A glutamate sits beside a run of oily side chains on the β-sheet of bS6, a protein of the bacterial small ribosomal subunit. That sheet, with its neighbouring loops and helix, was the site for a nanobody that was mutated one trial at a time, always from the running best. Every structure and binding outcome here was computed, and none was measured.

The target: MPIYESIFVCPPDLSTEELEELARKFEKIITQGQGKVISCNKLGRRKLGYEIKGYKEGFMYCLNFNSPPTLIAELEKNYRVTDKVIRHLIVKVDKKKLKEEKATSEESKDEEGKESPTSDV

The starting nanobody, numbered sequentially rather than by an antibody scheme: QVQLVESGGGSVQAGGSLRLSCAASGYIDSIIATAWFRQAPGKGDERVAVIYLDFGYANYADSVKGRFTISQDNAKNTVYLQMNSLKPEDTALYYCASLTRTSSDLRYENWGQGTQVTVSS

Computed backbone of the complex, before any changes:
Amino acid sequence: MPIYESIFVCPPDLSTEELEELARKFEKIITQGQGKVISCNKLGRRKLGYEIKGYKEGFMYCLNFNSPPTLIAELEKNYRVTDKVIRHLIVKVDKKKLKEEKATSEESKDEEGKESPTSDV
Amino acid sequence: QVQLVESGGGSVQAGGSLRLSCAASGYIDSIIATAWFRQAPGKGDERVAVIYLDFGYANYADSVKGRFTISQDNAKNTVYLQMNSLKPEDTALYYCASLTRTSSDLRYENWGQGTQVTVSS
Repeated sequence: MPIYESIFVCPPDLSTEELEELARKFEKIITQGQGKVISCNKLGRRKLGYEIKGYKEGFMYCLNFNSPPTLIAELEKNYRVTDKVIRHLIVKVDKKKLKEEKATSEESKDEEGKESPTSDV
Repeated sequence: QVQLVESGGGSVQAGGSLRLSCAASGYIDSIIATAWFRQAPGKGDERVAVIYLDFGYANYADSVKGRFTISQDNAKNTVYLQMNSLKPEDTALYYCASLTRTSSDLRYENWGQGTQVTVSS
């Protein structure tokens, strides 16, 4: 399974309990989607590189996990619908390697770039 | 298209320092993160450091924390890796990669050719 790194940012006025609840929510989404959490780093309150939704600071978390690619869409949706997540990013960490490990099939190959181009490993 | 060119590799005694450079050209406005990877003989690729421009955040592999520092010079479109207290196990081909906003799977799409670092005991 691929390795992903995800960063999410929460408003600076959330309580510790609220932050922990959010982090556990996203970890549960990962594990329920057949992923495995490698780490969840609490980066604390940090200045943002630019203002985001009226905030110049935020609490930042960095999740590292393995998962099927299909989980990524679900995690993305959950970030987007969670009001207390003001910014997020999900990155595939592995080196991209385009389709060279798949034998080219004849002309019956109709599959086109679903995760095009494929990540390097 | 983004092109990346590494420089600054070479041979150094254990305990020494080197500074690697990753110069970017092309559609550099699309870059949202730059990372340094290394490949040691007989080992797989390892991401040693990443800098996320939008989040103002840098992250490091445990094996290099406290010894390596990633930074950028926006005026020169260059990302640096300052490597201090080098060890023989840091011997590797070091290469940089960029994550761009146009990445379909948010993966590193642009890769440099690499620069060799050799640390003798």

At the outset, the binder's CDR2 covered the sheet. Its Tyr52 and Asn59 hydrogen-bonded to that glutamate, the target's Glu5, which also formed a salt bridge with framework Arg47. CDR3 ran along the target's strand from Ile90 to Lys92.

The first trial was F55D, and one would expect this variant to bind far more weakly than the starting design. The binder's Phe55 had rested on the target's Ile7, Val9, Met60, Arg87 and Leu89, and with aspartate there, no reliable pose emerged. A small charged group is probably a poor cover for such a greasy patch.

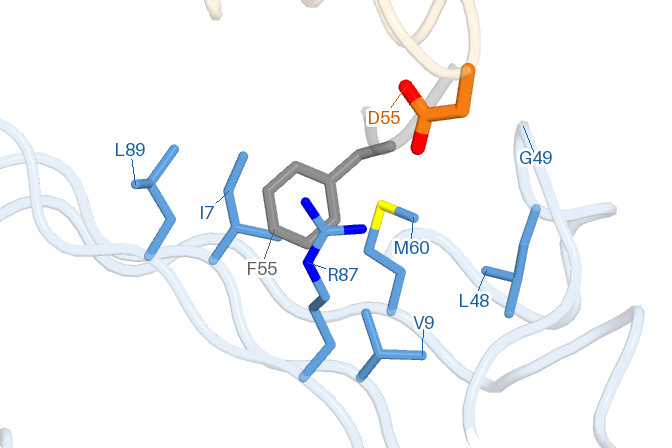
F55D beside the target's Ile7, Met60 and Leu89, with the old side chain in gray, the new one in orange and target residues in blue. These views use one predicted model apiece and draw its polar contacts as dashes; some don't hold up in repeat predictions, and the text doesn't count them.

After L106Y, in CDR3, predicted binding improved greatly. Leucine had touched the target's Ile90 and made a backbone hydrogen bond with Lys92. In a shifted pose, tyrosine kept both and reached the helix, lying against Ile72 and Glu76 and hydrogen-bonding to the latter. A ring with a polar tip seems well suited to this mixed surface. The variant became the running best.

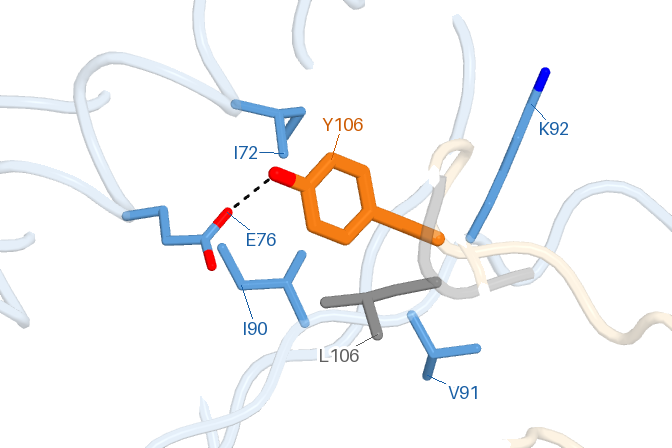
L106Y with the target's Ile72, Glu76, Ile90 and Lys92.

With Y57K/Y106W, the modelled association deteriorated sharply, leaving no dependable pose. The binder's Tyr57 had covered the target's Ile7, Leu43 and Met60, an unpromising place for lysine's charge, and tryptophan could not offer Glu76 the hydroxyl of Tyr106. Either change could have been responsible.

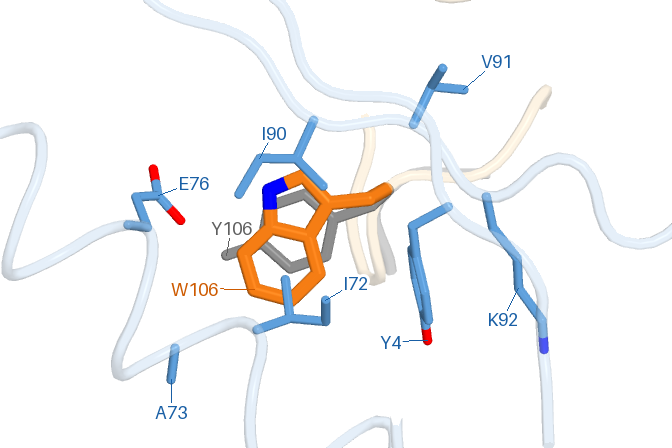
Y106W near the target's Ile72, Glu76 and Ile90.

Next came Y52F/F55Y, for which predicted binding fell far below the running best. The pair in effect moved a hydroxyl between two CDR2 rings, and the pose shifted. Phe52 lost the hydrogen bond to the target's Glu5 and the contact with Val91, while Tyr55 lost touch with Leu89. The hydroxyl may be useful at one position, unwelcome at the other, or both.

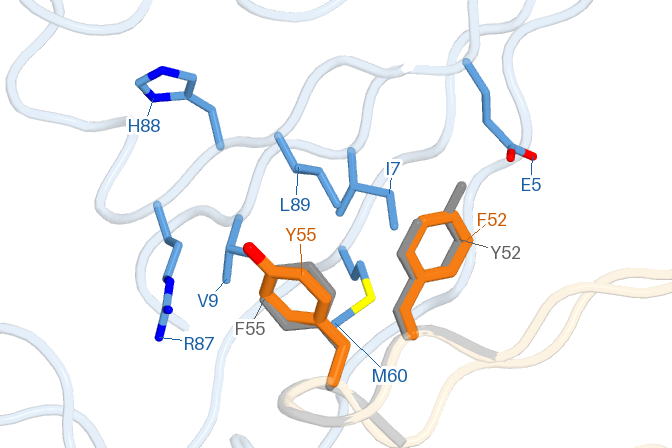
Y52F/F55Y with the target's Glu5, Ile7 and Leu89.

Given T100S/S104G/D105E/Y106L, the model expected diminished binding. The first three positions had no steady hold on the target, and the new Glu105 only grazed its Lys92. In a shifted pose, Leu106 kept just the backbone bond to Lys92, making the lost tyrosine contacts the likeliest cause.

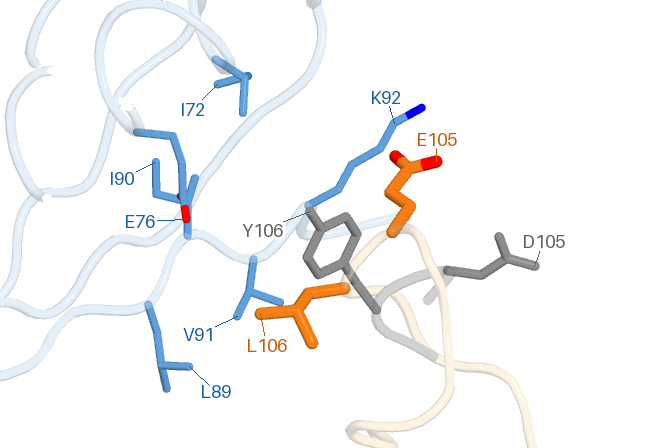
D105E and Y106L near the target's Glu76, Ile90 and Lys92.

Following D54R/Y57H/L99M/N110T, the binder was predicted to bind more weakly. Its Asp54 had formed a salt bridge with the target's Arg87, and arginine put a like charge there instead, despite making new hydrogen bonds. His57 gained a hydrogen bond to the target's Arg46 but left Ile7. Met99 still touched Val91, and position 110 stayed out of contact. Repulsion and lost packing may both have contributed.

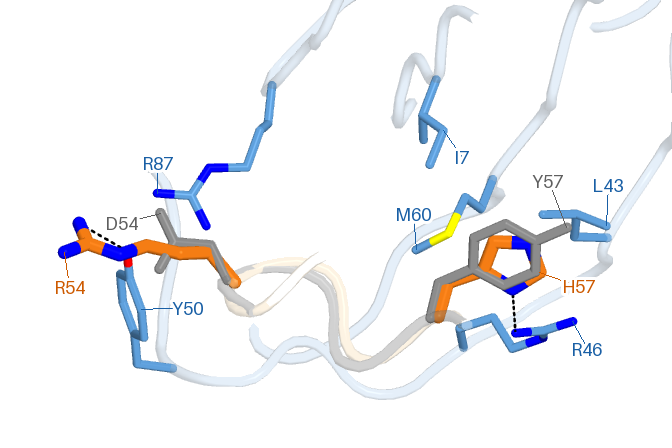
D54R and Y57H with the target's Ile7, Arg46, Tyr50 and Arg87.

One would expect L99T/R107V/Y108W/N110D to bind less tightly than the running best. The smaller Thr99 scarcely reached the target's Val91, against which leucine had packed. Trp108 stayed on Val91 and added a hydrogen bond to the backbone of Lys92, while positions 107 and 110 remained marginal. Thinner cover over Val91 is one possible explanation.

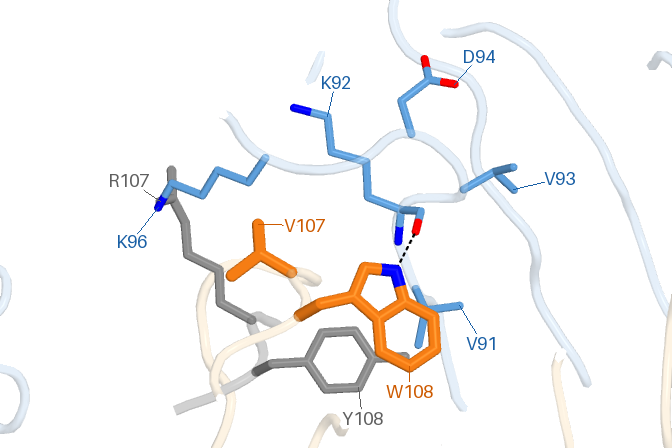
R107V and Y108W beside the target's Val91 and Lys92.

Predicted binding after D54E remained comparable. The pose shifted, but glutamate preserved the salt bridge to the target's Arg87, the packing on Tyr50 and the backbone bond to Gly49. Its extra length brought some packing against Arg87 with no evident benefit, and Asp54 stayed for the time being.

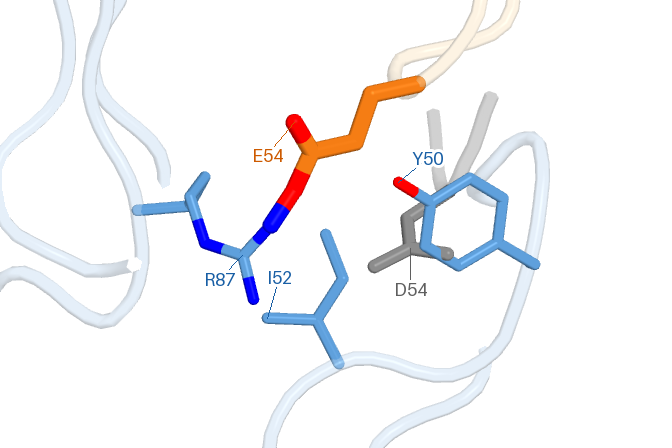
D54E with the target's Tyr50 and Arg87.

With D54G/R101W/Y106L/E109L, the computed association weakened severely, and no pose could be trusted. Positions 101 and 109 had made no steady contact. The other two mutations removed the side chains that bonded to the target's Arg87 and Glu76, plausibly loosening both CDR2 and CDR3.

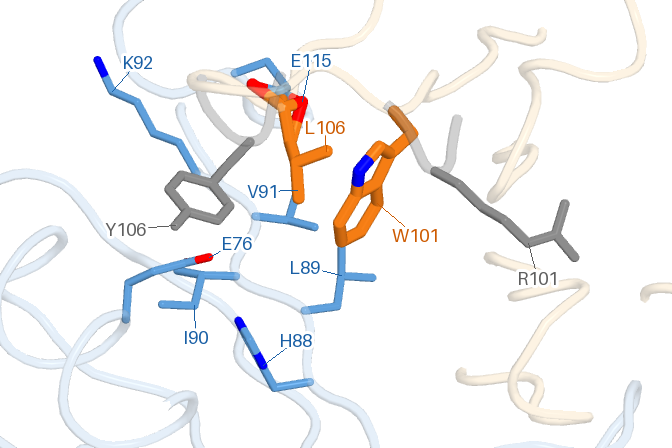
R101W and Y106L near the target's Glu76, Ile90 and Lys92.

For Y52M/D54M/Y106N/R107Q, predicted binding dropped far below the running best, again without a credible pose. The methionines gave up the polar groups that had met the target's Glu5 and Arg87, and asparagine had no ring to lay on Ile72 and Ile90. With so much changed, the blame could not be divided.

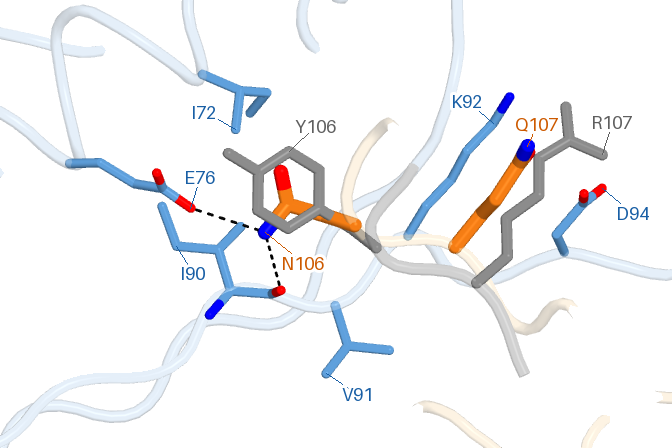
Y106N and R107Q near the target's Ile72, Glu76 and Lys92.

Given D54E/R107E, the model expected improved binding. The binder's Arg107 had only brushed the target's Lys92, whereas glutamate formed a salt bridge with it and packed against both Lys92 and Lys96. Since D54E alone had been neutral, the gain probably came from offering this lysine-rich stretch an opposite charge. Both mutations were carried forward.

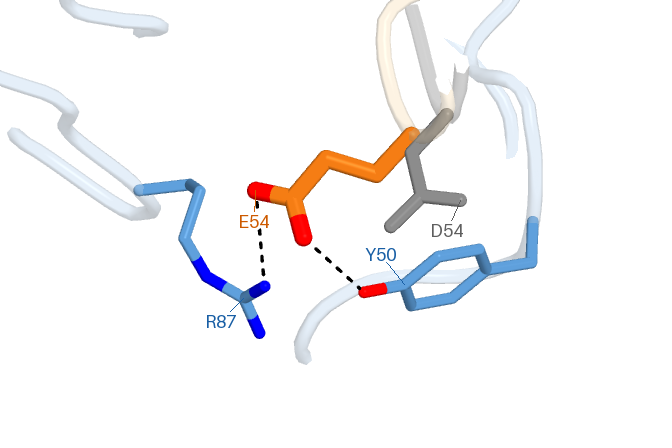
D54E beside the target's Tyr50 and Arg87.

Following V50I/Y52R/F55E/Y106H, the binder was predicted to bind far more weakly. Its contacts nevertheless looked attractive: Arg52 formed a salt bridge with the target's Glu5, Glu55 formed one with Arg87, Ile50 reached Val91, and His106 kept the bond to Glu76. But Glu55 no longer touched Val9 or Leu89. Burying charges on a largely hydrophobic sheet may have cost more than the salt bridges repaid.

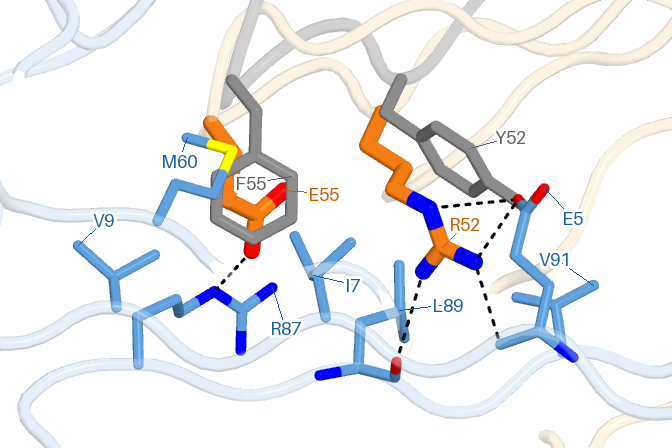
Y52R and F55E with the target's Glu5, Ile7, Arg87 and Leu89.

One would expect L53S/Y57V to loosen binding relative to the running best. The binder's Tyr57 had spanned the target's Ile7, Leu43, Met60 and Cys62, but valine reached only Ile7. Ser53 lost a faint touch on Gly49, and the binder's Ile32 and Leu99 both came off Leu89. The loss of hydrophobic packing is a reasonable explanation.

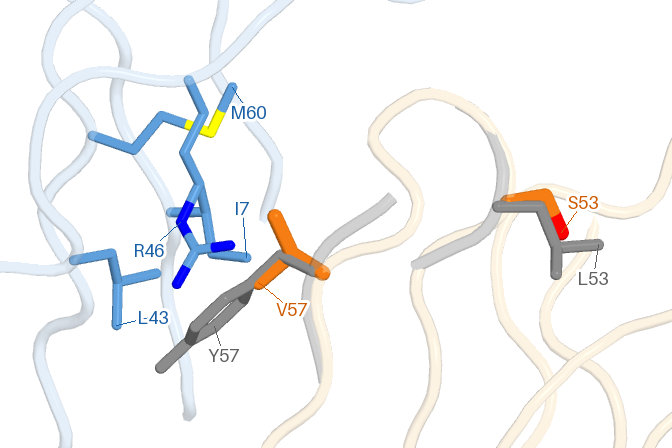
L53S and Y57V near the target's Ile7, Leu43 and Met60.

After I32L, in CDR1, predicted binding was about the same. Leucine touched the target's Leu89 more lightly than isoleucine had, which suggests that the exact shape here mattered little. The running best kept Ile32.

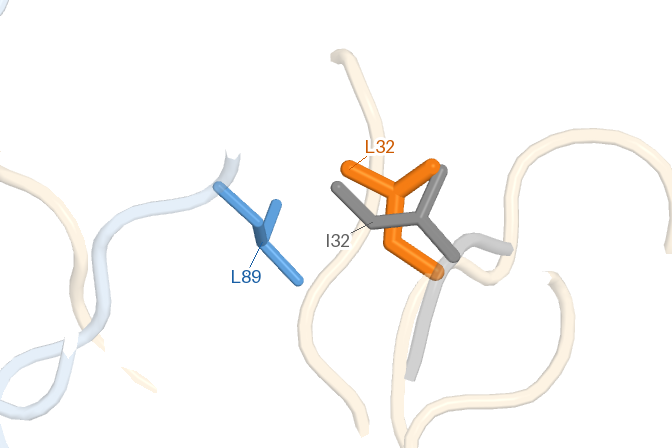
I32L beside the target's Leu89.

With V50L/E54W/G56T/N59Y, the modelled association deteriorated badly, and no convincing pose was found. The binder's Glu54 had paired with the target's Arg87 and its Asn59 with Glu5, while Val50 and Gly56 had been barely in contact. Every replacement was bulkier, so crowding in CDR2 may have compounded the loss of those polar partners.

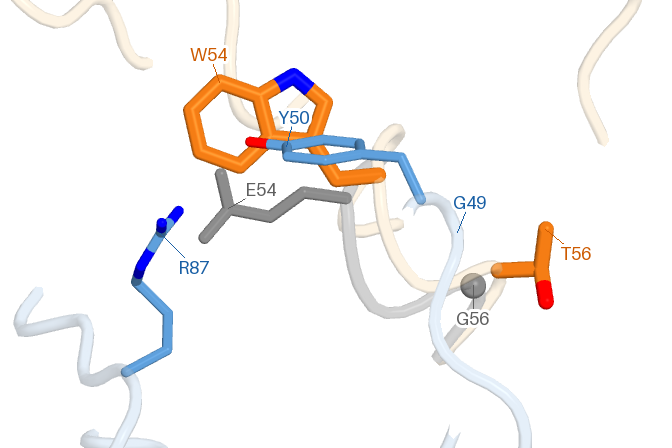
E54W and G56T near the target's Gly49, Tyr50 and Arg87.

Under E54Q, predicted binding held steady. In a shifted pose, glutamine traded the salt bridge for hydrogen bonds to the target's Arg87 and Tyr50. A neutral polar group apparently served as well as a negative charge, and Glu54 was retained.

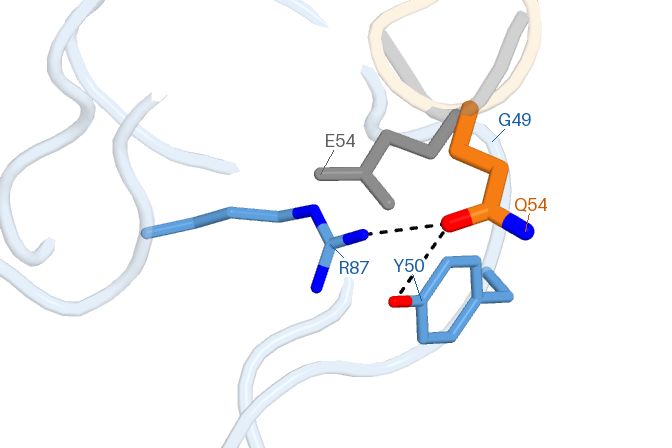
E54Q with the target's Gly49, Tyr50 and Arg87.

Given Y106L alone, the model expected greatly diminished binding. Leucine still touched the target's Ile72 and Ile90 and kept the backbone bond to Lys92, but it lost all contact with Glu76. This reversal pointed to tyrosine's reach to that glutamate as an important part of its value.

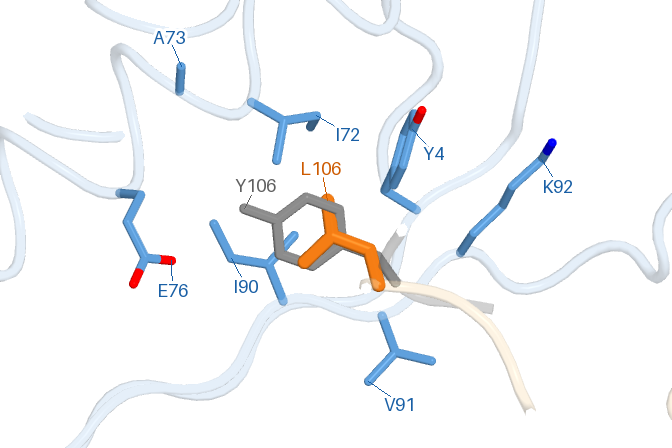
Y106L with the target's Ile72, Glu76 and Ile90.

Following I32L/F55W/T102S/E109D, the binder was predicted to bind more strongly. Trp55 kept the target's Ile7, Met60, Arg87 and Leu89, giving up Val9 and gaining Leu48. Leu32 packed on Leu89, positions 102 and 109 made no steady contact, and Glu54 lost its backbone bond to Gly49. The larger ring is a plausible source of the gain, though it was never tested alone. All four mutations were kept.

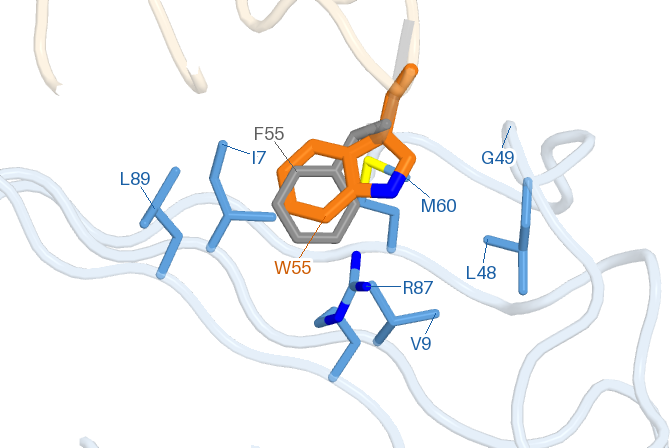
F55W among the target's Ile7, Leu48, Met60, Arg87 and Leu89.

That variant was the best overall, with a confidently modelled interface and far better predicted binding than the start. It carried I32L/D54E/F55W/T102S/L106Y/R107E/E109D.

Its sequence: QVQLVESGGGSVQAGGSLRLSCAASGYIDSILATAWFRQAPGKGDERVAVIYLEWGYANYADSVKGRFTISQDNAKNTVYLQMNSLKPEDTALYYCASLTRSSSDYEYDNWGQGTQVTVSS

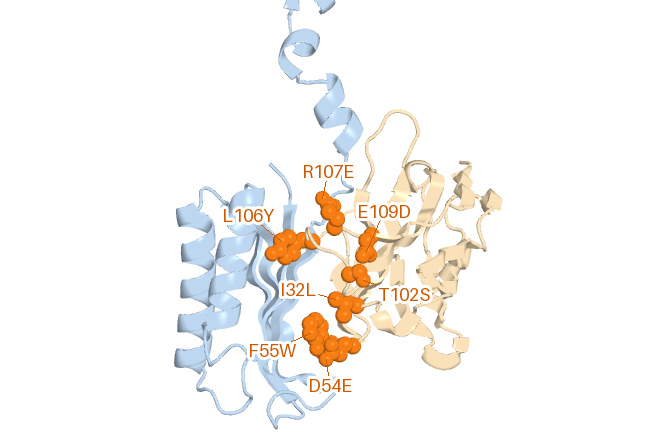
The final complex, with the target in pale blue, the binder in pale orange and the side chains that differ from the start as orange spheres.

On this target, the predictions favor aromatic cover for the sheet around Ile7, Leu43, Met60 and Leu89, supplied by phenylalanine or tryptophan at binder position 55 and tyrosines at 52 and 57. The binder's Leu99 and Tyr108 extend that cover to Val91. The best-supported single choice is tyrosine at 106, which packs on the target's Ile72 and Ile90 and hydrogen-bonds to Glu76.

Around that core, the predictions favor matched polar partners: the binder's Arg47, Tyr52 and Asn59 for the target's Glu5, an acid or glutamine at 54 for Arg87, and glutamate at 107 for Lys92. They disfavor aspartate at 55 and leucine at 106. Less certainly, since these changes came in groups, they also argue against charged residues at 52 or 57, small ones at 57 or 99, and a positive charge facing Arg87. New salt bridges did not rescue the modelled binding when they came at the expense of the aromatic core.